Target sequence: MSHTHSTGQRTKSTAALSMVNIDSADPARLARFYAAAFGWEVTYSDENYGMVEGDGIKIGFGKIEGFRPAQWPDEAGTKRFHLDLQVDDLDEAAESLCAIGASQPEFQPGAGRWRVLLDPDGQPFCLSPRPEATS

Starting binder sequence: GSAEEVESLSKTEMLYRVWRIVNKALEEGIEDSEEIERRVAKELGGNKKALRIAKLNLKAYFEGPPFAIDFVYLALAQ

In silico complex, binder last:
């Protein structure tokens, strides 16, 4: 009857990533920002917590009293994690994201190759061009 | 700037001075790291901290965002 399907199978993992959580001064606002940025759904939102889901990924935002984002440039070395976003065009994406609540700081170590923006809580994240598709 | 003026710059002032030199060269289409480092050395009197920051800025520029965001911490952490 049966034969093995084991050829080419990946090793079973110990864990599955369920979500990433990001500290926030205003979780509901930050959830709306990222949902709009990604075309995702806000799946939970209140004063203390927000969550967005799309593309098999969950991102949560938890309120921190007295939240202060990492500075940019991050002189104190307080940045821990950040998001990297792929976009089709750096200038168009930066313009669109700033229209919905991001801002673009002056200090840009990536020059024309990649871009740093600040989210509505002032947290830095990065834009990079999508890799060019092979025709 | 004179060597005395460069030595008196705060860490933040040094970072912005180096970044403006590097960024200007990149905007002109210059991507030769040694040439850009020479510009930084010329404008900032060969200051060793400035050269270290320039090398890190160029590494961040070429290697992309994950390393790039952390380079400021490394440059300023003594």
């Amino acid at each position: 009857m049966s034969h093995t399907h084991s050829t080419g199978q990946r090793t079973k993992s110990t864990a599955a990533l369920s979500m990433v959580n990001i500290d926030s001064a205003d979780p509901a606002r930050l959830a709306r920002f990222y949902a709009a940025a990604f075309g995702w759904e806000v799946t939970y939102s209140d004063e203390n917590y927000g969550m967005v889901e799309g593309d098999g990924i969950k991102i949560g935002f938890g309120k921190i009293e007295g939240f202060r984002p990492a500075q940019w440039p991050d002189e104190a070395g307080t940045k821990r994690f950040h998001l990297d976003l792929q976009v089709d065009d750096l200038d168009e994406a930066a313009e669109s994201l700033c229209a919905i609540g991001a801002s673009q700081p002056e200090f840009q170590p990536g020059a024309g190759r990649w871009r740093v923006l600040l989210d509505p809580d002032g947290q830095p994240f990065c834009l990079s061009p999508r890799p060019e598709a092979t025709s | 700037g004179s060597a005395e003026e460069v030595e008196s710059l705060s860490k933040t002032e040094m970072l912005y001075r180096v970044w403006r030199i590097v960024n200007k060269a990149l905007e002109e289409g210059i991507e030769d790291s040694e040439e850009i480092e020479r510009r930084v050395a010329k404008e900032l009197g060969g200051n060793k901290k400035a050269l270290r920051i320039a090398k890190l800025n160029l590494k961040a520029y070429f290697e992309g965002p994950p390393f790039a965001i952390d380079f400021v911490y490394l440059a300023l952490a003594q």

The target is a VOC family protein from Actinomycetota, possibly a single domain of it, and the binder is a 78-residue miniprotein. The site consists mostly of target loops, around W72 to H82 and E106 to W114, with nearby strand residues such as C126. The binder faces it with helices 2, 4 and 5 and the loop between the latter two. Every structure and binding outcome here comes from computation rather than experiment. Each trial edits the parent sequence, meaning the best design up to that point.

The binder is altered by Y61R, and its predicted grip on the target is greatly loosened. Y61, in helix 4, rests against the target's G110, A111 and R113 and forms a backbone hydrogen bond with R113. With arginine, the model cannot place the binder reliably. A flat ring probably suits this loop better than a flexible, positively charged chain beside the target's own arginine.

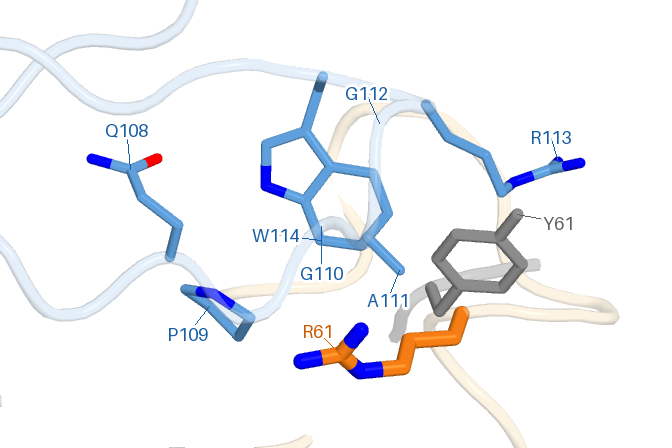
Y61R is shown near the target's G110, A111 and R113, with the old side chain gray, the new one orange and target residues blue. Here and below, any dashes link polar atoms that lie close in one sampled model; only those that persist from model to model count as bonds in the text.

T12M is evaluated for its effect on binding, and the computed call is favorable. T12, in helix 2, touches the target's E75 and hydrogen-bonds to it. Methionine gives up the bond but lies against both E75 and P73, so the extra nonpolar contact plausibly outweighs the loss. Elsewhere, binder P65 gains contact with target S128, while binder Y73 leaves target A76. T12M enters the parent sequence.

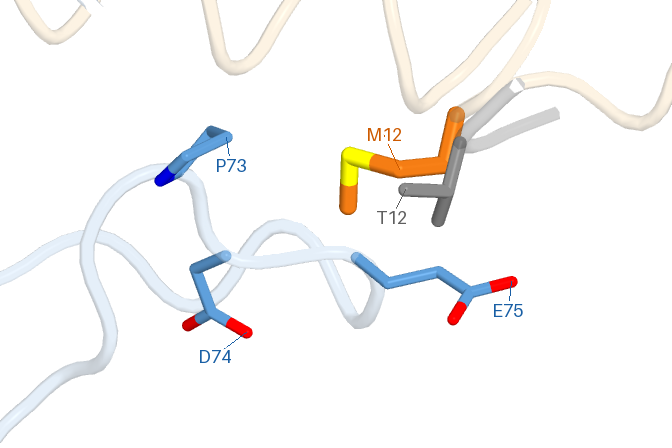
T12M is shown with the target's P73, D74 and E75.

Against the target, the G64D variant is predicted to perform worse than the parent sequence. G64, in the loop after helix 4, only grazes the target's W114. Aspartate makes no lasting contact, and the backbone hydrogen bond from binder A60 to W114 disappears. Glycine may allow a turn that residues with side chains adopt less easily.

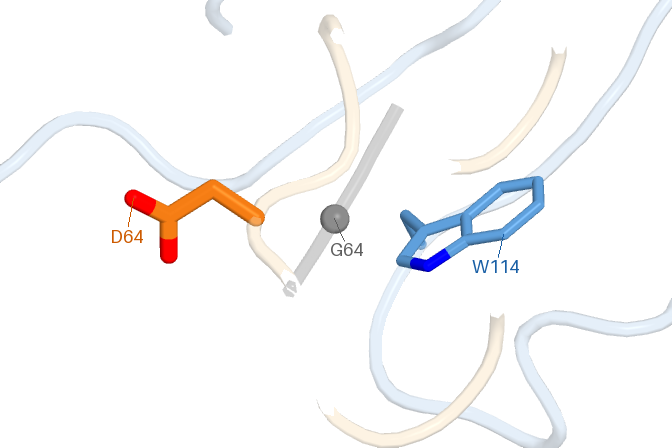
G64D is shown with the target's W114.

Our model suggests that V72I enhances recognition of the target. In the current parent sequence, V72 of helix 5 sits against the target's W72, F107 and P109, and isoleucine keeps the same partners. Its extra carbon may fill this hydrophobic patch more fully, although binder N57 loses its hydrogen bond to the backbone of target P109. V72I is carried forward.

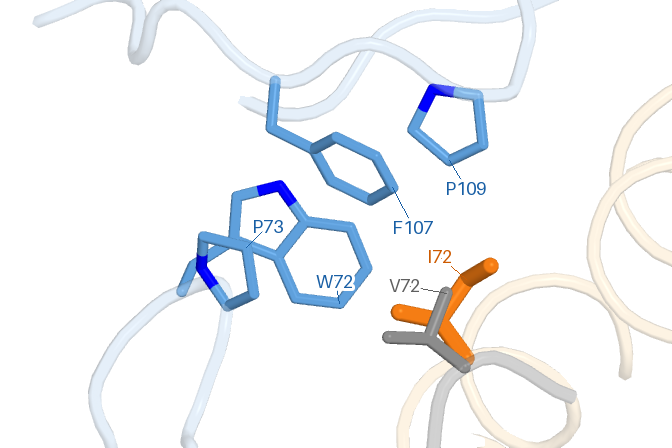
V72I is shown with the target's W72, P73, F107 and P109.

In simulations of the complex, Y61R, now made alongside T12M and V72I, is predicted to bind far less favorably than the parent sequence. The tyrosine it replaces still lies along the target's G110, A111 and R113, and the variant again has no dependable binding position. The gains elsewhere do not appear to compensate for this substitution.

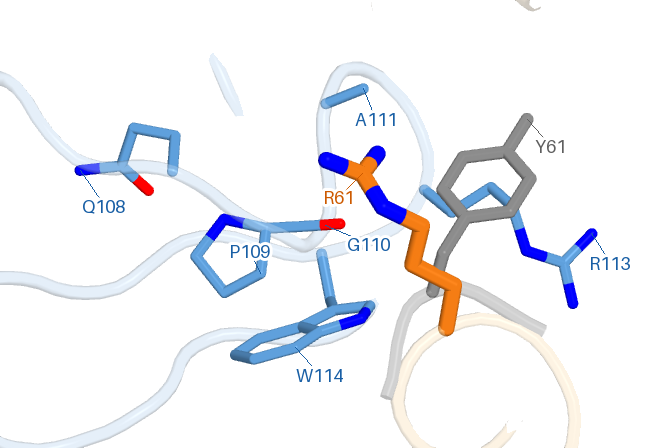
Y61R is laid onto the earlier design's pose, near the target's G110, A111 and R113.

For P65T, predicted binding to the target is much lower. P65, in the binder's loop, nestles against the target's W114, C126 and S128. The threonine variant cannot be positioned with any certainty. Proline offers a nonpolar ring and restrains the backbone, and either property could be what threonine fails to replace.

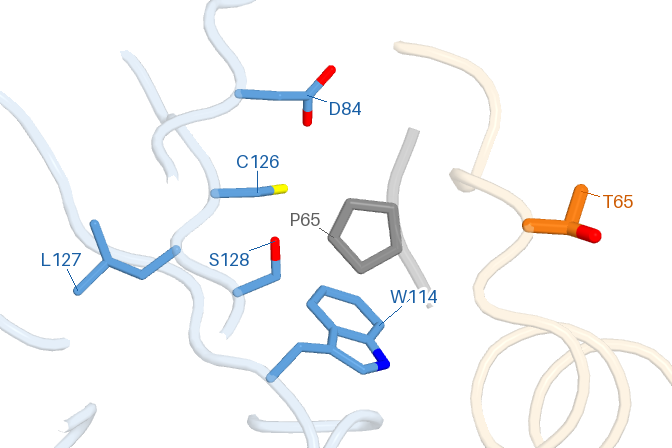
P65T is laid onto the earlier design's pose, near the target's W114, C126 and S128.

The binder is altered by A68P, which sharply weakens its modelled grip. A68, in helix 5, sets its methyl group against the target's W114. With proline, no reliable complex emerges. Proline lacks the amide hydrogen used in helical hydrogen bonds, so it may distort the helix that also presents binder I69 and I72.

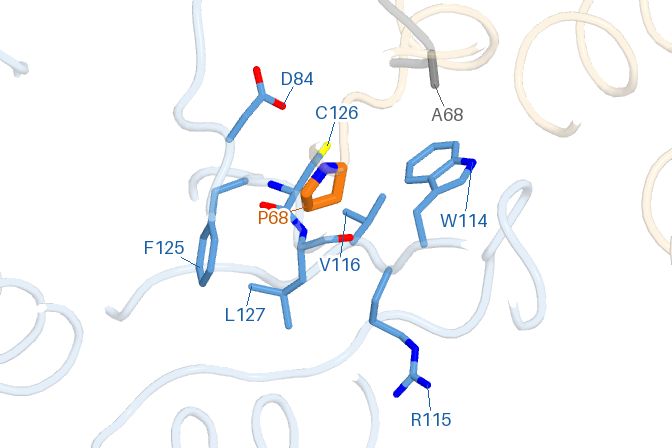
A68P is laid onto the earlier design's pose, near the target's D84, W114 and C126.

When K11Y is evaluated for binding, the computed call is strongly unfavorable. K11, in helix 2, has only a glancing contact with the target's E75, yet the tyrosine variant finds no convincing placement. So light a contact does not explain the result, though losing a positive charge near an acidic loop could contribute.

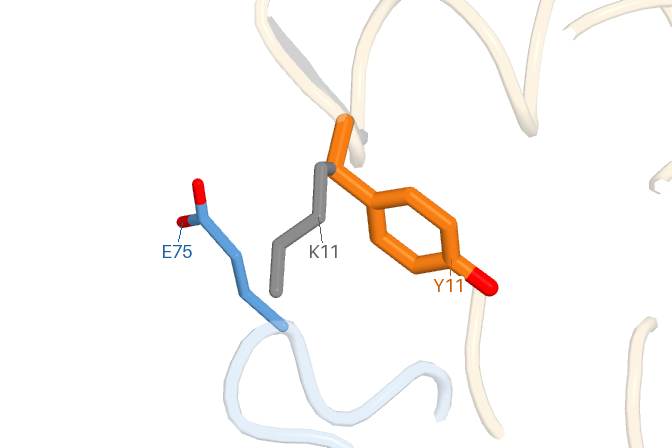
K11Y is laid onto the earlier design's pose, near the target's E75.

The Y61L variant is expected to perform worse against the target than the parent sequence. Leucine keeps tyrosine's contacts with target G110 and A111 and its backbone hydrogen bond to R113, but no longer leans on R113. Binder A60 and F62 lose their backbone bonds to target W114 and R113, respectively, and binder P65 leaves target C126. Binder N57 regains its bond to the target's P109 backbone. Leucine seems to preserve part of the fit, while the larger ring may hold the neighboring backbone in place.

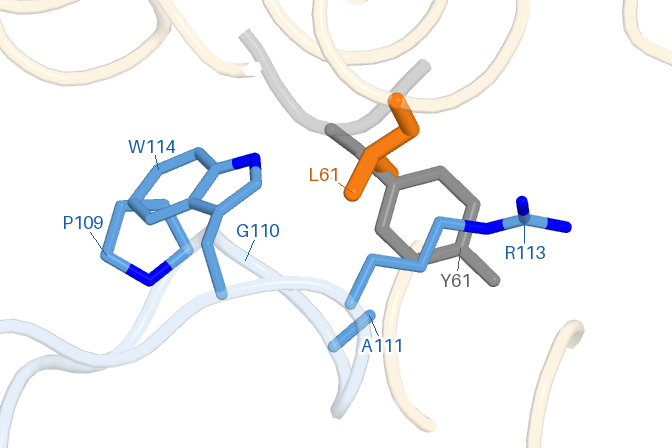
Y61L is shown with the target's G110, A111, R113 and W114.

Our model suggests that Y61Q severely hinders recognition of the target. Glutamine replaces the ring that covers the target's G110, A111 and R113, and the binder's position becomes uncertain. Because glutamine is neutral, charge repulsion cannot be the whole story at this position. Taken with arginine and leucine, the result points to a need for nonpolar surface, preferably aromatic.

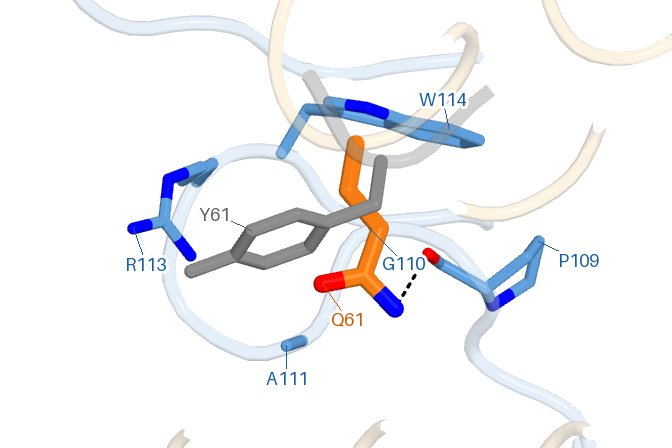
Y61Q is shown with the target's G110, A111, R113 and W114.

In the simulated complex, the W19Y variant is predicted to bind less favorably than the parent sequence. W19, in helix 2, spans the target's E106, F107 and Q108 and hydrogen-bonds to the Q108 backbone. Tyrosine retains that bond and the contacts with F107 and Q108, but trades close packing against E106 for a hydrogen bond to its backbone. The broad indole surface is probably worth more than the added polar link.

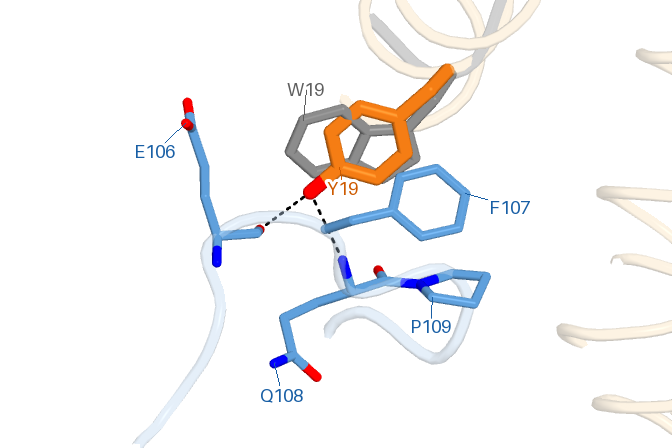
W19Y is shown with the target's E106, F107, Q108 and P109.

For A60E, computed binding is far lower. A60, in helix 4, forms a backbone hydrogen bond with the target's W114, and the glutamate variant yields no trustworthy arrangement. Glutamate has the same backbone atoms, so the likely difficulty is fitting a longer, charged side chain where the two proteins come so close.

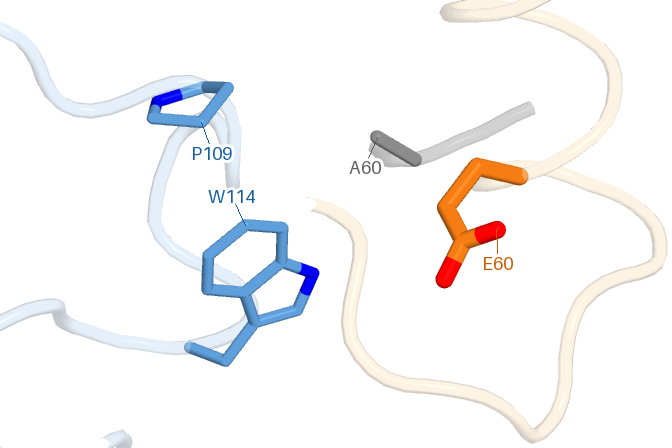
A60E is shown with the target's P109 and W114.

The binder is altered by G64Y, and its predicted hold on the target is greatly loosened. The loop glycine merely brushes the target's W114, and with tyrosine in its place the model cannot settle on a complex. Both an acidic and an aromatic replacement have now fared worse, which suggests that the loop depends on glycine's small size or backbone freedom.

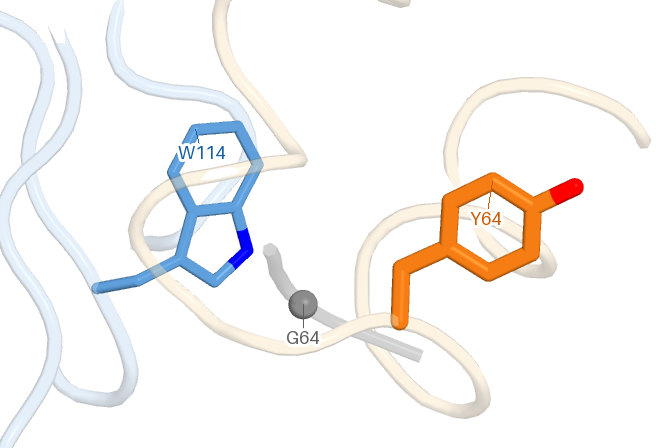
G64Y is laid onto the earlier design's pose, near the target's W114.

N57M is evaluated for its effect on binding, and the predicted call is favorable. N57, in helix 4, has lost its original hydrogen bond in this parent sequence and only skims the target's P109. Methionine reaches target F107, plausibly extending the hydrophobic cluster that binder L15, Y16, W19 and I72 form around that ring. Binder P65 also gains contact with target D84, while binder D70 loses its packing against target K79. N57M joins the parent sequence.

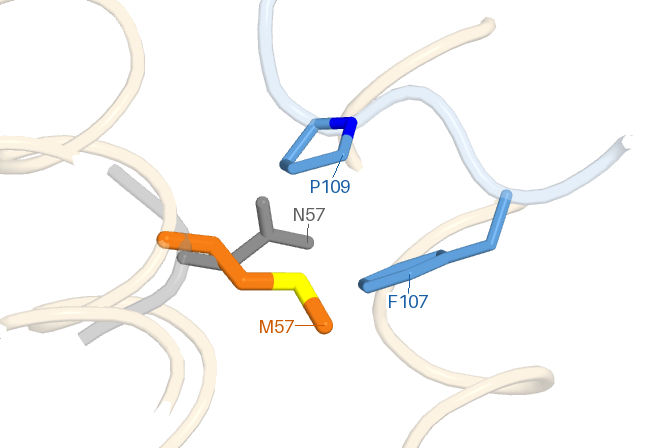
N57M is shown with the target's F107 and P109.

Against the target, the F71Y variant is modelled as performing better than the parent sequence. F71, in helix 5, touches the target's F107 and P109 in the starting design, but by now it has no persistent target contact, and neither does tyrosine. Binder L76 also loses contact with target P73. The contacts do not explain the gain, which might arise within the binder itself. F71Y is kept.

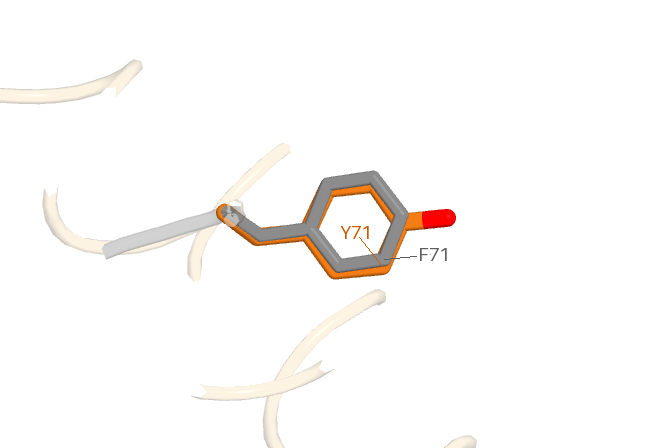
F71Y is shown with no target residue close enough to be drawn.

Our model suggests that A68R hinders recognition of the target. Arginine keeps alanine's contact with target W114 and adds a salt bridge to D84, contact with C126 and a hydrogen bond to S128. Binder L76 also returns to target P73. However, binder P65 loses its contacts with W114 and S128. The long side chain appears to crowd the proline out of its seat, at a cost that the new interactions do not repay.

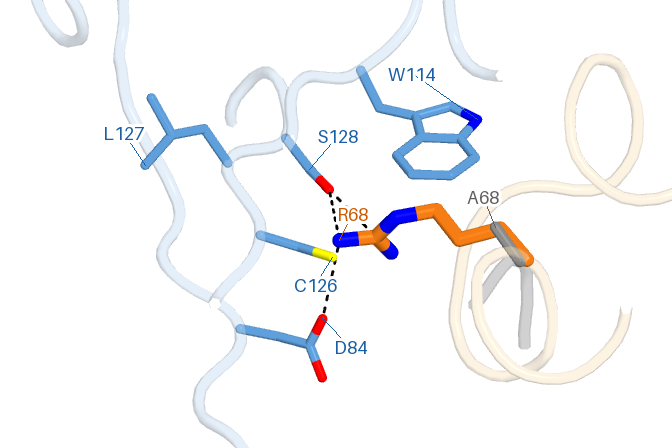
A68R is shown with the target's D84, W114, C126 and S128.

In simulations, the A60R variant is expected to bind far less favorably than the parent sequence. Alanine's backbone bond to the target's W114 gives way to a complex that cannot be modelled reliably. Long side chains of either charge have a similar effect here, so limited room or the cost of burying a charge is a likelier cause than the sign of that charge.

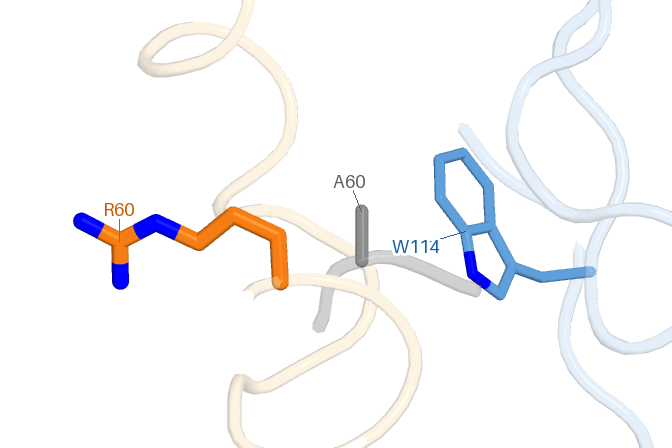
A60R is shown with the target's W114.

The best design overall is T12M+N57M+F71Y+V72I. It is predicted to bind far better than the starting design, and its interface is modelled with confidence.

Final binder sequence: GSAEEVESLSKMEMLYRVWRIVNKALEEGIEDSEEIERRVAKELGGNKKALRIAKLMLKAYFEGPPFAIDYIYLALAQ

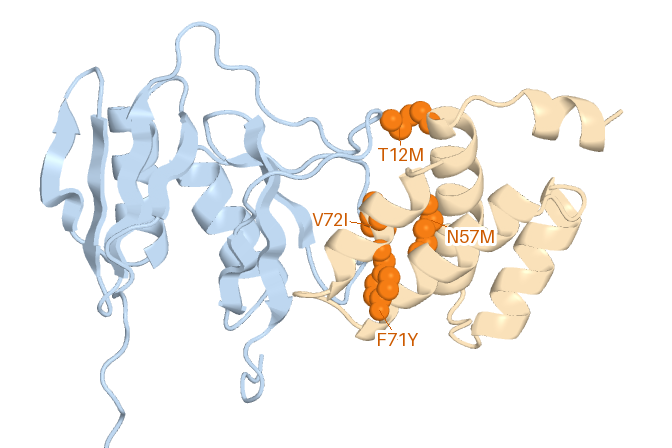
The whole final complex is shown with the target pale blue, the binder pale orange and the side chains that differ from the start as orange spheres.

The predictions favor a binder that covers the target's P73 and F107 with nonpolar side chains. Binder L15 and Y16 touch both, M12 reaches P73, and W19, M57 and I72 gather around F107. Methionine is preferred to the original polar residues at 12 and 57, isoleucine to valine at 72, and tryptophan to tyrosine at 19. Tyrosine is favored at 71 despite making no steady contact. Binder I69 and Y73 lie against target W72, and binder D70 forms a salt bridge with target K79, though no trial tests these positions.

Along the target's G110 to W114, the predictions favor a close fit supported by backbone hydrogen bonds from binder A60, Y61 and F62. That means keeping the aromatic ring at 61, small alanines at 60 and 68, glycine at 64 and proline at 65. They disfavor flexible polar or smaller aliphatic replacements at 61, long charged side chains at 60 or 68, proline at 68 and tyrosine in place of K11. Added hydrogen bonds or salt bridges are not enough to improve predicted binding in the trials where they come at the expense of existing packing.